User: What surface does this minibinder cover on its target, adenosylcobinamide kinase from Atribacterota?

Target sequence: MPEPYKQTVLILGGARSGKSSLAQQMARESGLPVVYLATGVITDVEMKERVQKHRESRPQSWVTKETPYGGFGQMNENWSGKAVLLDCITFLVNNLLLREDKEEVVYQQLLKELGFLFEKHQQEGFYFLIVSNETGMGIVPEYPLARTFRDLQGRINQWLASRANHVYMVLAGIPVRIKGEE

Starting binder: HLSPRRQRLPEKHRANGALILAEQGEELGQPLEDTEESFNKYVEVVKSFPDDADPVDIQREFLKSL

Predicted starting complex, target first:
Amino acid sequence: MPEPYKQTVLILGGARSGKSSLAQQMARESGLPVVYLATGVITDVEMKERVQKHRESRPQSWVTKETPYGGFGQMNENWSGKAVLLDCITFLVNNLLLREDKEEVVYQQLLKELGFLFEKHQQEGFYFLIVSNETGMGIVPEYPLARTFRDLQGRINQWLASRANHVYMVLAGIPVRIKGEE
Amino acid sequence: HLSPRRQRLPEKHRANGALILAEQGEELGQPLEDTEESFNKYVEVVKSFPDDADPVDIQREFLKSL
């Protein structure tokens, strides 16, 4: 892939679709040093298991950063020439909603945080992989927070897709390109 | 439908528990089972924190309990 440092790839899928595994595989296959931005929580048990299963999970050489609420504007490391994998938007939206109930406040915070990453991408150049849930959360619709969550995820997915060079939908482990040329 | 036990938690903790059980296992390569036992663990962890606790600290403690 010529000039991967200019590429932004959005990987969408439902729960248990294989979207995270695909994104991690794409990062590995790039051959680039990887910065993994984890919005889910990483535990000591999880790290020990990965060391024991090293060939089937994230390589030990990846730099992993916990970013459950973002904090991207305070990251001063230079990522030029690297792959940056944001996994995932779903947890980021959820985590922000756990702190703030108001949809528009959370949406503006999401735009601010993700804006820092796209600005950094423009300035430094890195292979940018973003994982997000498209549908099928499995949460019962009668939760008011579940409706707000689905609305926010849909809005932010549209915002991300408008800025990505390629968009894939993962269906039953099979990626389908829905935006971008080969 | 919510189970009676899940209905007793504040709404945001119900949503967080459901998300953890549904999605976090994909990152681990092993799905987390959504069972009465796993949800009981989650309820116990939530109750061990003050009402204004950081939800991520609750999530971290729950994952350690598995």
């Amino acid at each position: 892939m010529p000039e991967p440092y200019k590429q932004t790839v959005l990987i969408l899928g439902g729960a248990r679709s294989g979207k995270s595994s695909l994104a991690q595989q794409m990062a590995r296959e790039s051959g680039l040093p990887v910065v993994y931005l984890a919005t889910g929580v990483i535990t000591d048990v999880e790290m020990k298991e990965r060391v024991q299963k090293h060939r089937e999970s994230r390589p030990q050489s990846w730099v992993t950063k916990e970013t459950p609420y973002g904090g991207f504007g305070q990251m001063n490391e230079n990522w030029s020439g690297k792959a940056v994998l944001l996994d995932c938007i779903t947890f980021l939206v959820n985590n922000l909603l756990l702190r703030e109930d108001k949809e528009e406040v959370v949406y503006q915070q999401l735009l601010k945080e993700l804006g820092f990453l796209f600005e950094k991408h423009q300035q430094e150049g890195f292979y940018f992989l973003i994982v997000s849930n498209e549908t099928g959360m499995g949460i019962v619709p009668e939760y008011p927070l579940a409706r707000t969550f689905r609305d926010l995820q849909g809005r932010i997915n549209q915002w991300l897709a408008s800025r990505a060079n390629h968009v894939y939908m993962v269906l039953a482990g099979i990626p389908v390109r829905i935006k971008g040329e080969e | 439908h919510l189970s009676p036990r899940r209905q007793r938690l504040p709404e945001k903790h119900r949503a967080n528990g459901a998300l953890i059980l549904a999605e976090q296992g994909e990152e681990l390569g092993q799905p987390l089972e959504d069972t009465e036992e796993s949800f009981n663990k989650y309820v116990e962890v939530v109750k061990s924190f003050p009402d204004d606790a950081d939800p991520v600290d609750i999530q971290r403690e729950f994952l350690k309990s598995l």

Model: The site spans the target's G14–S20 segment, the stretch from Y36 to H54, P68 and Y69, the D87–D101 region, and residues between N133 and F149. It mixes helices, loops and strands. Every structure and effect here comes from computational prediction, with nothing measured in a lab. Each candidate is compared with the reference, the best design so far.

User: The start is the first reference. What does E26→M + P31→I + R60→Y do to it?

Model: The start has no reliable placement, so these residues have no known partners. The predicted effect is negative. The candidate also lacks a dependable pose, leaving no contacts to explain why.

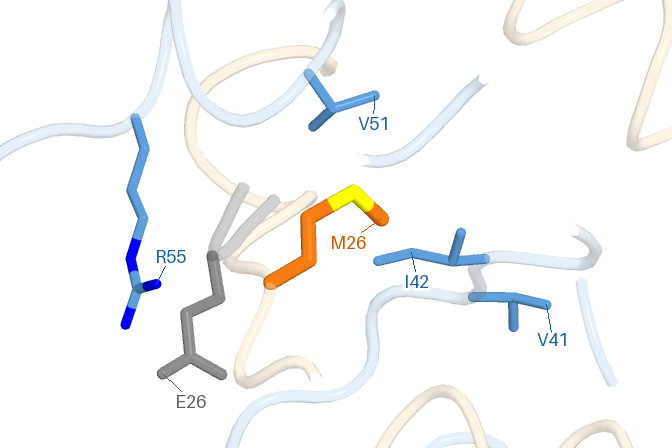
E26→M near target V41, I42 and V51, with the old binder laid onto the new pose, the old side chain gray, the new one orange and target residues blue. Throughout, dashed lines are the polar contacts of just the one model drawn; the text counts only contacts that most of the models share.

User: What about L2→S + Q24→F + L28→I?

Model: Again the old contacts are unknown. Predicted affinity is lower, and the placement remains too uncertain to suggest a cause.

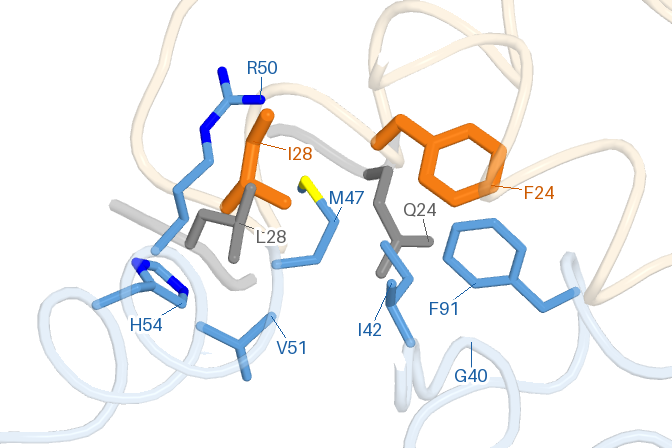
Q24→F and L28→I with target I42, M47, V51 and F91.

User: And E11→Q + L19→I + E26→N + Q30→R?

Model: These start from the same unsettled pose. Predicted affinity is essentially unchanged. Making the binder less acidic this way does not settle it, and the start remains the reference.

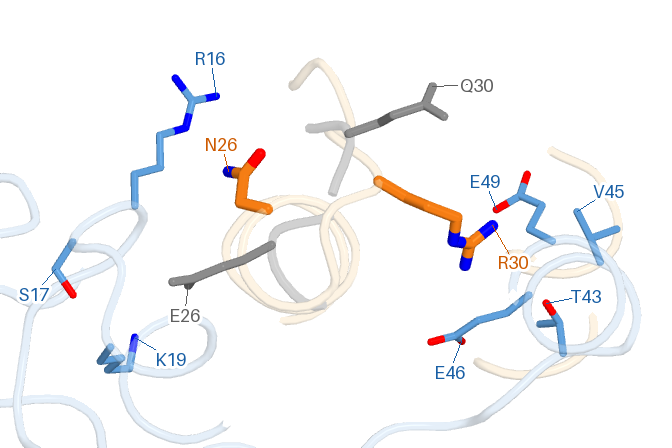
E26→N and Q30→R with target R16, K19, E46 and E49.

User: How does E11→R + L19→I + E26→V + K64→L fare?

Model: None of the four has an established partner. The set is predicted to weaken binding, still without a trustworthy pose to interpret.

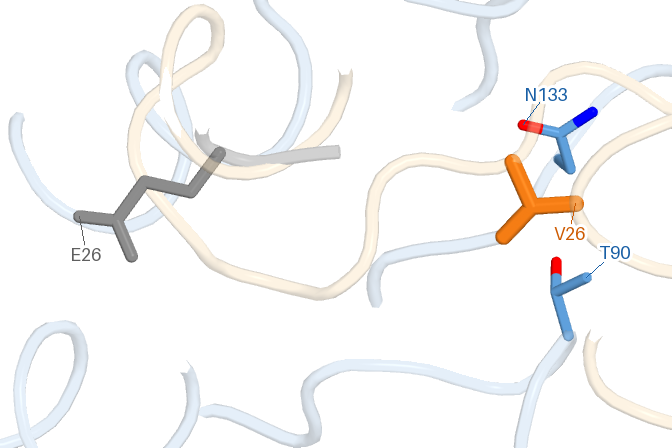
E26→V with target T90 and N133, the old binder laid onto the new pose.

User: What about L21→I alone?

Model: L21, in the binder's first helix, has no known contact either. Predicted affinity increases, and this candidate becomes the reference. A credible pose appears, with a backbone hydrogen bond between binder I21 and target R16. That bond does not explain a preference for isoleucine, whose branching may instead alter how the binder's helices sit.

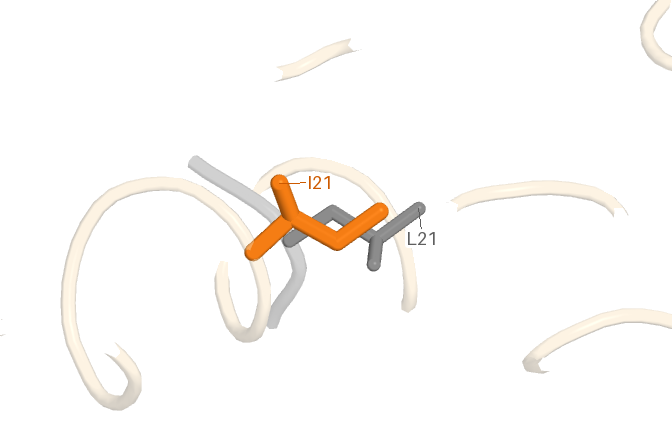
L21→I, with no target residue close enough to draw.

User: On that design, what does A22→E + Q24→Y + E26→A + P31→D do?

Model: Binder A22 grazes target A15 and R16, E26 rests against R16, and P31 brushes it. Binder Q24 hydrogen-bonds to the backbone of target V41 and lies against F91. The predicted effect is positive, so all four carry forward.

Binder Y24 keeps both contacts and adds target T43. E22 sits against target A15, A26 stays on R16, and D31 has no lasting partner. The backbone bonds from binder I21 and L32 to target R16 disappear, as does a close approach between binder E27 and target D87. A larger ring and less repulsion between acids may help, but no edit is isolated.

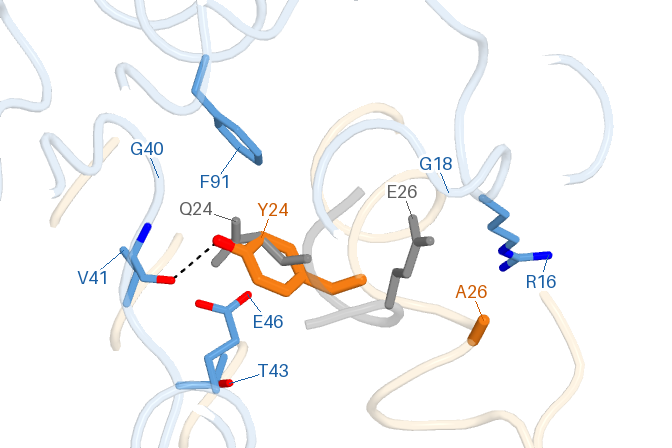
Q24→Y and E26→A with target R16, V41, T43 and F91.

User: What happens with N16→L + E22→H + D54→T?

Model: Binder N16 hydrogen-bonds to target N94 and touches L98, E22 meets target A15, and the loop residue D54 lies against target Y69 and bonds to it. Predicted affinity decreases. In a shifted pose, binder L16 touches target N94, L98, L145 and F149, H22 stays on A15, and T54 only skims Y69. Binder E11 also leaves target Y143 and L145. The lost hydrogen bonds may outweigh the added nonpolar contact.

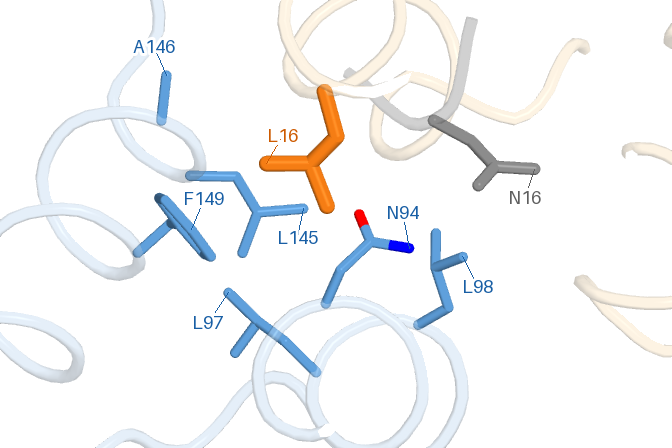
N16→L with target N94, L98, L145 and F149.

User: And E22→K + E23→D + E27→M?

Model: Binder E22 touches target A15, and E27 sits near another acid, target E46. Binder E23 forms a salt bridge with target K19, hydrogen-bonds to N133 and contacts A15 and F91. Predicted affinity is much lower, and no reliable pose survives. Aspartate may be too short for those polar partners, and lysine may be unwelcome near the target's basic R16 and K19.

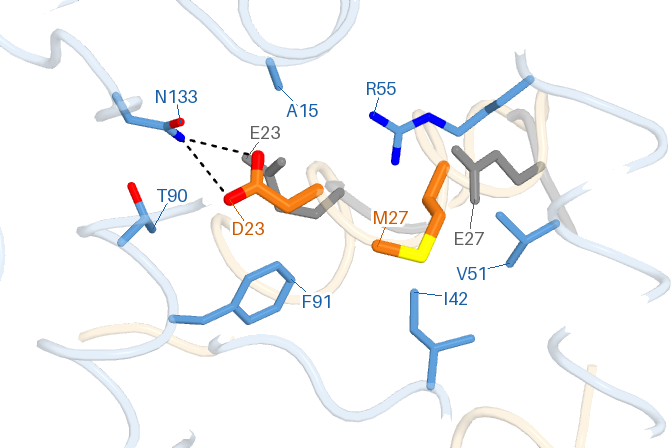
E23→D and E27→M with target A15, I42, F91 and N133.

User: What does V56→A do by itself?

Model: V56, in the binder's third helix, nestles against target P68, Y69 and N95. The edit is predicted to weaken binding sharply, and the pose becomes uncertain. Alanine probably leaves a gap where valine's two methyl groups fill the surface. As a lone edit, it shows that the prediction depends on this position.

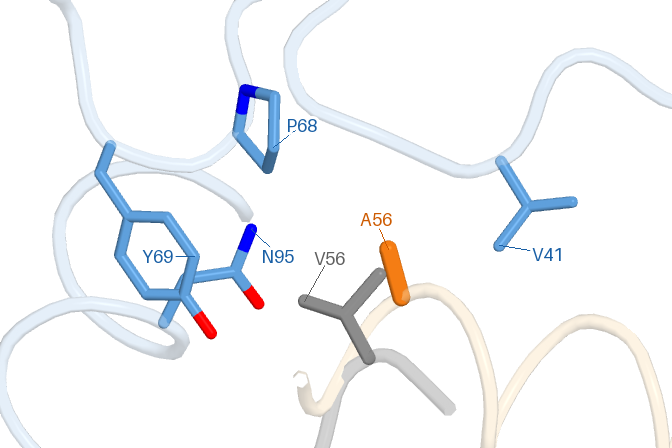
V56→A with target V41, P68, Y69 and N95.

User: How about D54→Y + Q59→N + L63→I?

Model: Binder D54 bonds to target Y69, Q59 bonds to target N95 and touches F91, and L63 rests on target V41. The predicted effect is strongly negative, with no dependable placement left. Tyrosine may crowd target Y69, or the shorter asparagine may fall short of N95.

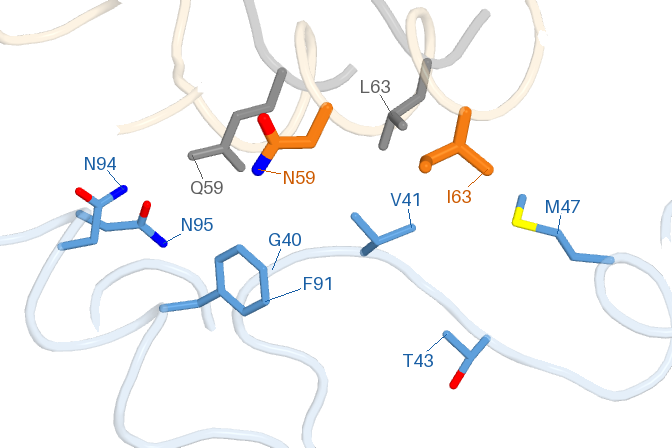
Q59→N and L63→I with target V41, F91 and N95.

User: And E11→L + P55→K + L63→A?

Model: Binder E11 lies along target Y143, P144 and L145, bonding to the L145 backbone. Binder P55 touches target L98, and L63 touches V41. Predicted affinity falls steeply, and the model no longer settles on a pose. Leucine cannot make glutamate's side-chain hydrogen bonds, and the other edits may loosen two nonpolar contacts, so several causes are plausible.

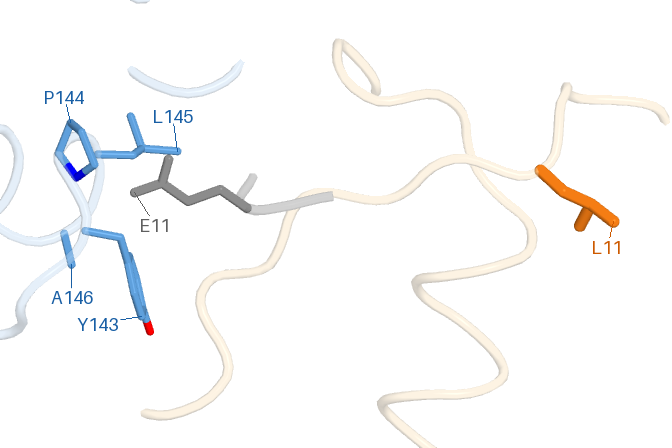
E11→L with target Y143, P144 and L145, the variant laid onto the earlier design's pose.

User: What about A26→E + E27→F + D34→F?

Model: Binder A26 touches target R16, E27 is still near target E46, and D34 has no stable partner. This set is predicted to strengthen binding greatly, and it becomes the reference.

The pose shifts, with binder F27 settling among target A38, G40, I42, V51 and F91. Restored E26 pairs with target K19 and bonds to the R16 backbone, while F34 makes no lasting contact. Binder R8 gains a salt bridge with target D101, L9 reaches L98, and K12 bonds to the L97 backbone, as binder E11 largely withdraws. Replacing a repelled acid with a ring in a hydrophobic pocket is a likely contributor, though the credit is shared.

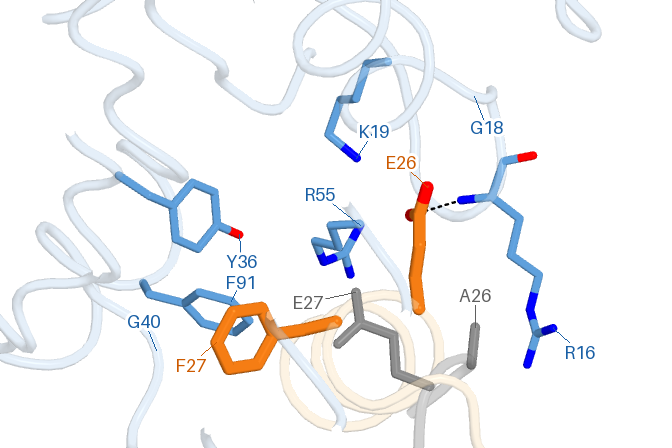
E27→F and A26→E with target R16, K19, Y36 and F91, the old binder laid onto the new pose.

User: From there, what does E11→I + R14→V + L19→H + K64→R do?

Model: Binder E11 now only brushes target L145, while R14 lies on Y143, L19 on F149 and K64 on T43. Predicted affinity is far lower, without a reliable pose. Polar histidine may suit target F149 poorly, and valine may not reach Y143. Isoleucine and valine also tend to destabilize helices.

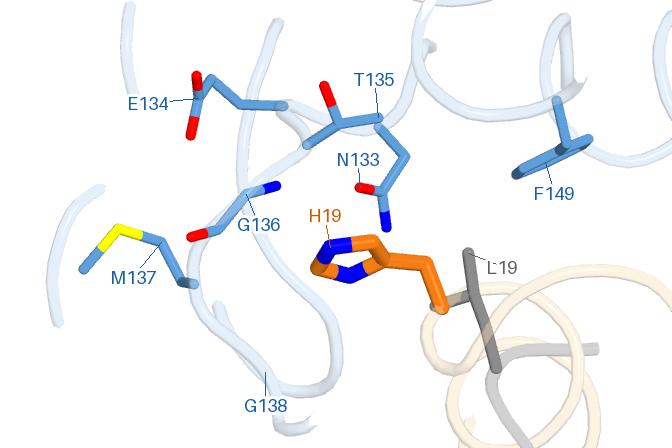
L19→H with target N133, M137 and F149.

User: And R6→N + A18→K + I21→L?

Model: None of these binder residues holds a steady contact with the target. Predicted affinity decreases substantially. Their replacements make none either, and binder K12 and E23 even gain contacts, so the interface does not explain the loss. Undoing the earlier L21→I may matter, perhaps through the binder's own packing.

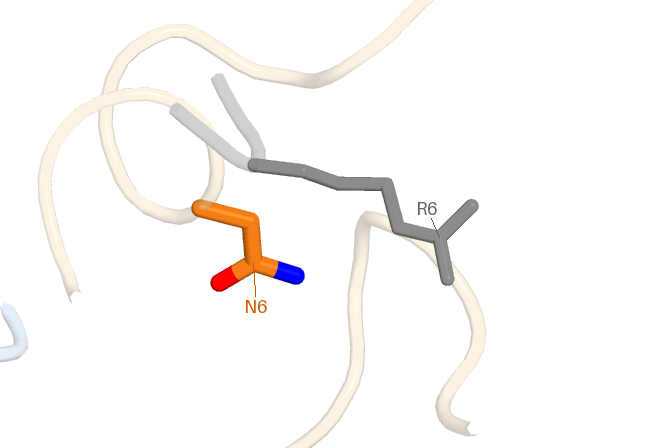
R6→N, with no target residue near enough to show.

User: How does R14→K + N16→F + Y24→Q + F27→Y fare?

Model: Binder R14 touches target Y143, and N16 touches F149. Binder Y24 contacts target G40, V41 and F91 and bonds to the V41 backbone, while F27 fills its pocket. The predicted effect is very negative.

Binder Y27 loses target A38 and V51 and meets D87, K14 hardly reaches Y143, and Q24 keeps its bond but loses G40. Binder F16 spreads over target L97, L98, L145 and F149, while L9 and K12 lose packing on L98 and L97 respectively. Tyrosine's hydroxyl may fit the pocket badly, and F16 may displace its neighbours.

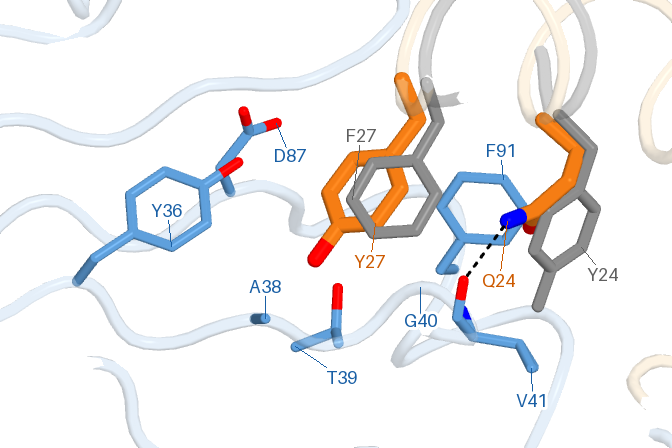
F27→Y and Y24→Q with target A38, V41, D87 and F91.

User: What about E11→R + E22→R + F27→M + P55→Y?

Model: Binder E11 skims target L145, E22 forms a salt bridge with target R16, F27 occupies the pocket, and P55 rests on target L98 and R99. These edits are predicted to weaken binding severely, and the placement becomes unreliable. Binder R22 would likely repel target R16, and flexible methionine may fill the pocket less well than a ring.

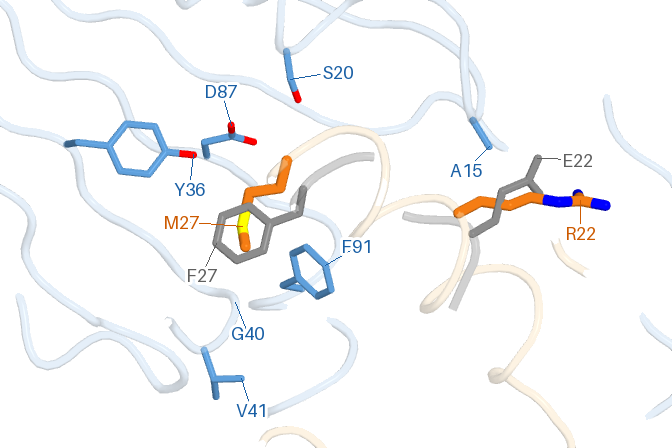
F27→M and E22→R with target A15, Y36, V41 and F91.

User: And L9→V + K12→I + R14→Q?

Model: Binder L9 touches target L98, and R14 touches Y143. Binder K12 lies against target L97, bonds to the L97 and L98 backbones and pairs with D101. Predicted affinity is much lower. Binder I12 contacts target L97, L98 and L145 but loses the polar links, V9 scarcely reaches L98, and Q14 stays on Y143. Hydrophobic contact probably cannot replace lysine's charged tip here.

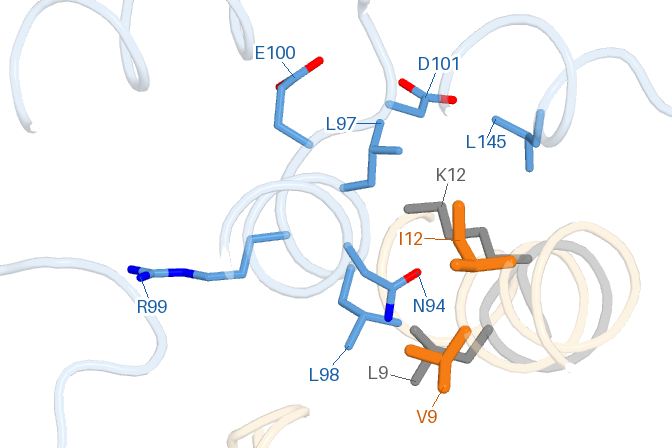
K12→I and L9→V with target L97, L98, D101 and L145.

User: What does P10→I + H13→Q + Q59→M do?

Model: Binder P10 and H13 have no steady partners, and Q59 now rests on target V41. Predicted affinity is higher, making this the reference. Binder I10 and Q13 still lack stable contacts, M59 stays on target V41, and K12 adds packing against L98 and L145. Methionine may suit valine better, and removing proline may steady the first helix, but neither is tested alone.

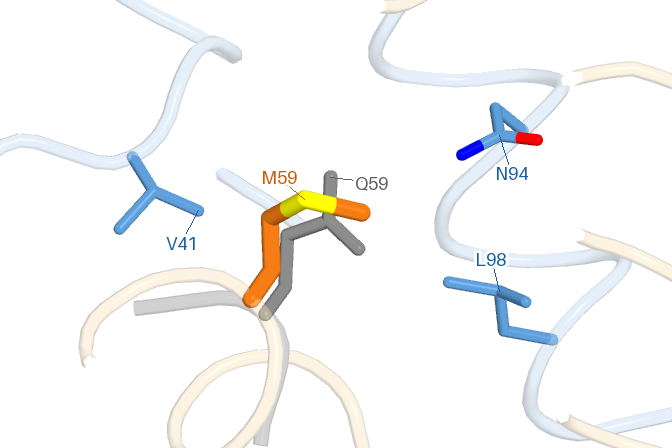
Q59→M with target V41, N94 and L98.

User: Which design is best overall, and what does this target want?

Model: The last candidate is best, with a confidently modelled interface and far higher predicted affinity than the start. Its net edits are P10→I + H13→Q + L21→I + A22→E + Q24→Y + E27→F + P31→D + D34→F + Q59→M.

Final binder: HLSPRRQRLIEKQRANGALIIEEYGEFLGQDLEFTEESFNKYVEVVKSFPDDADPVDIMREFLKSL

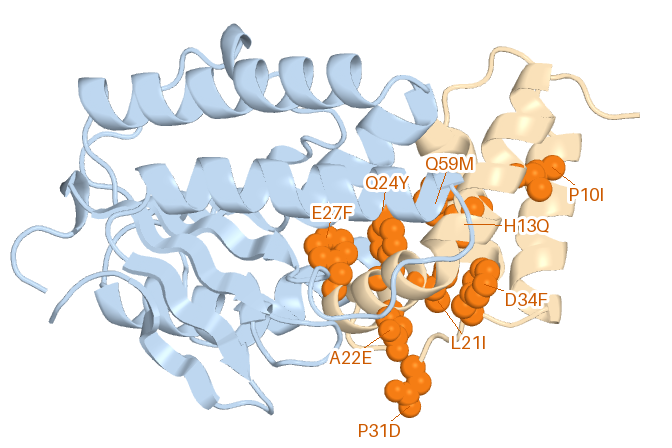
The whole final complex, with the target pale blue, the binder pale orange and side chains that differ from the start as orange spheres.

The predictions favor a nonpolar center: binder F27 in the pocket around target A38, I42, V51 and F91, Y24 and M59 against target V41, and V56 against P68 and Y69. Binder L9 covers target L98, while L19 and I20 cover F149.

Around that center, they favor matched charges: acids at binder 22, 23 and 26 facing target R16 and K19, and bases at binder 8 and 12 facing target D101. Binder D54 hydrogen-bonds to target Y69, and R14 lies on Y143. Isoleucine is favored at binder 21 despite having no steady contact in the final pose.

They disfavor shrinking binder V56 to alanine. With less certainty, since those edits come in groups, they also disfavor a base at binder 22, a shorter acid at 23, tyrosine or methionine at 27, and hydrophobic replacements for K12 or N16.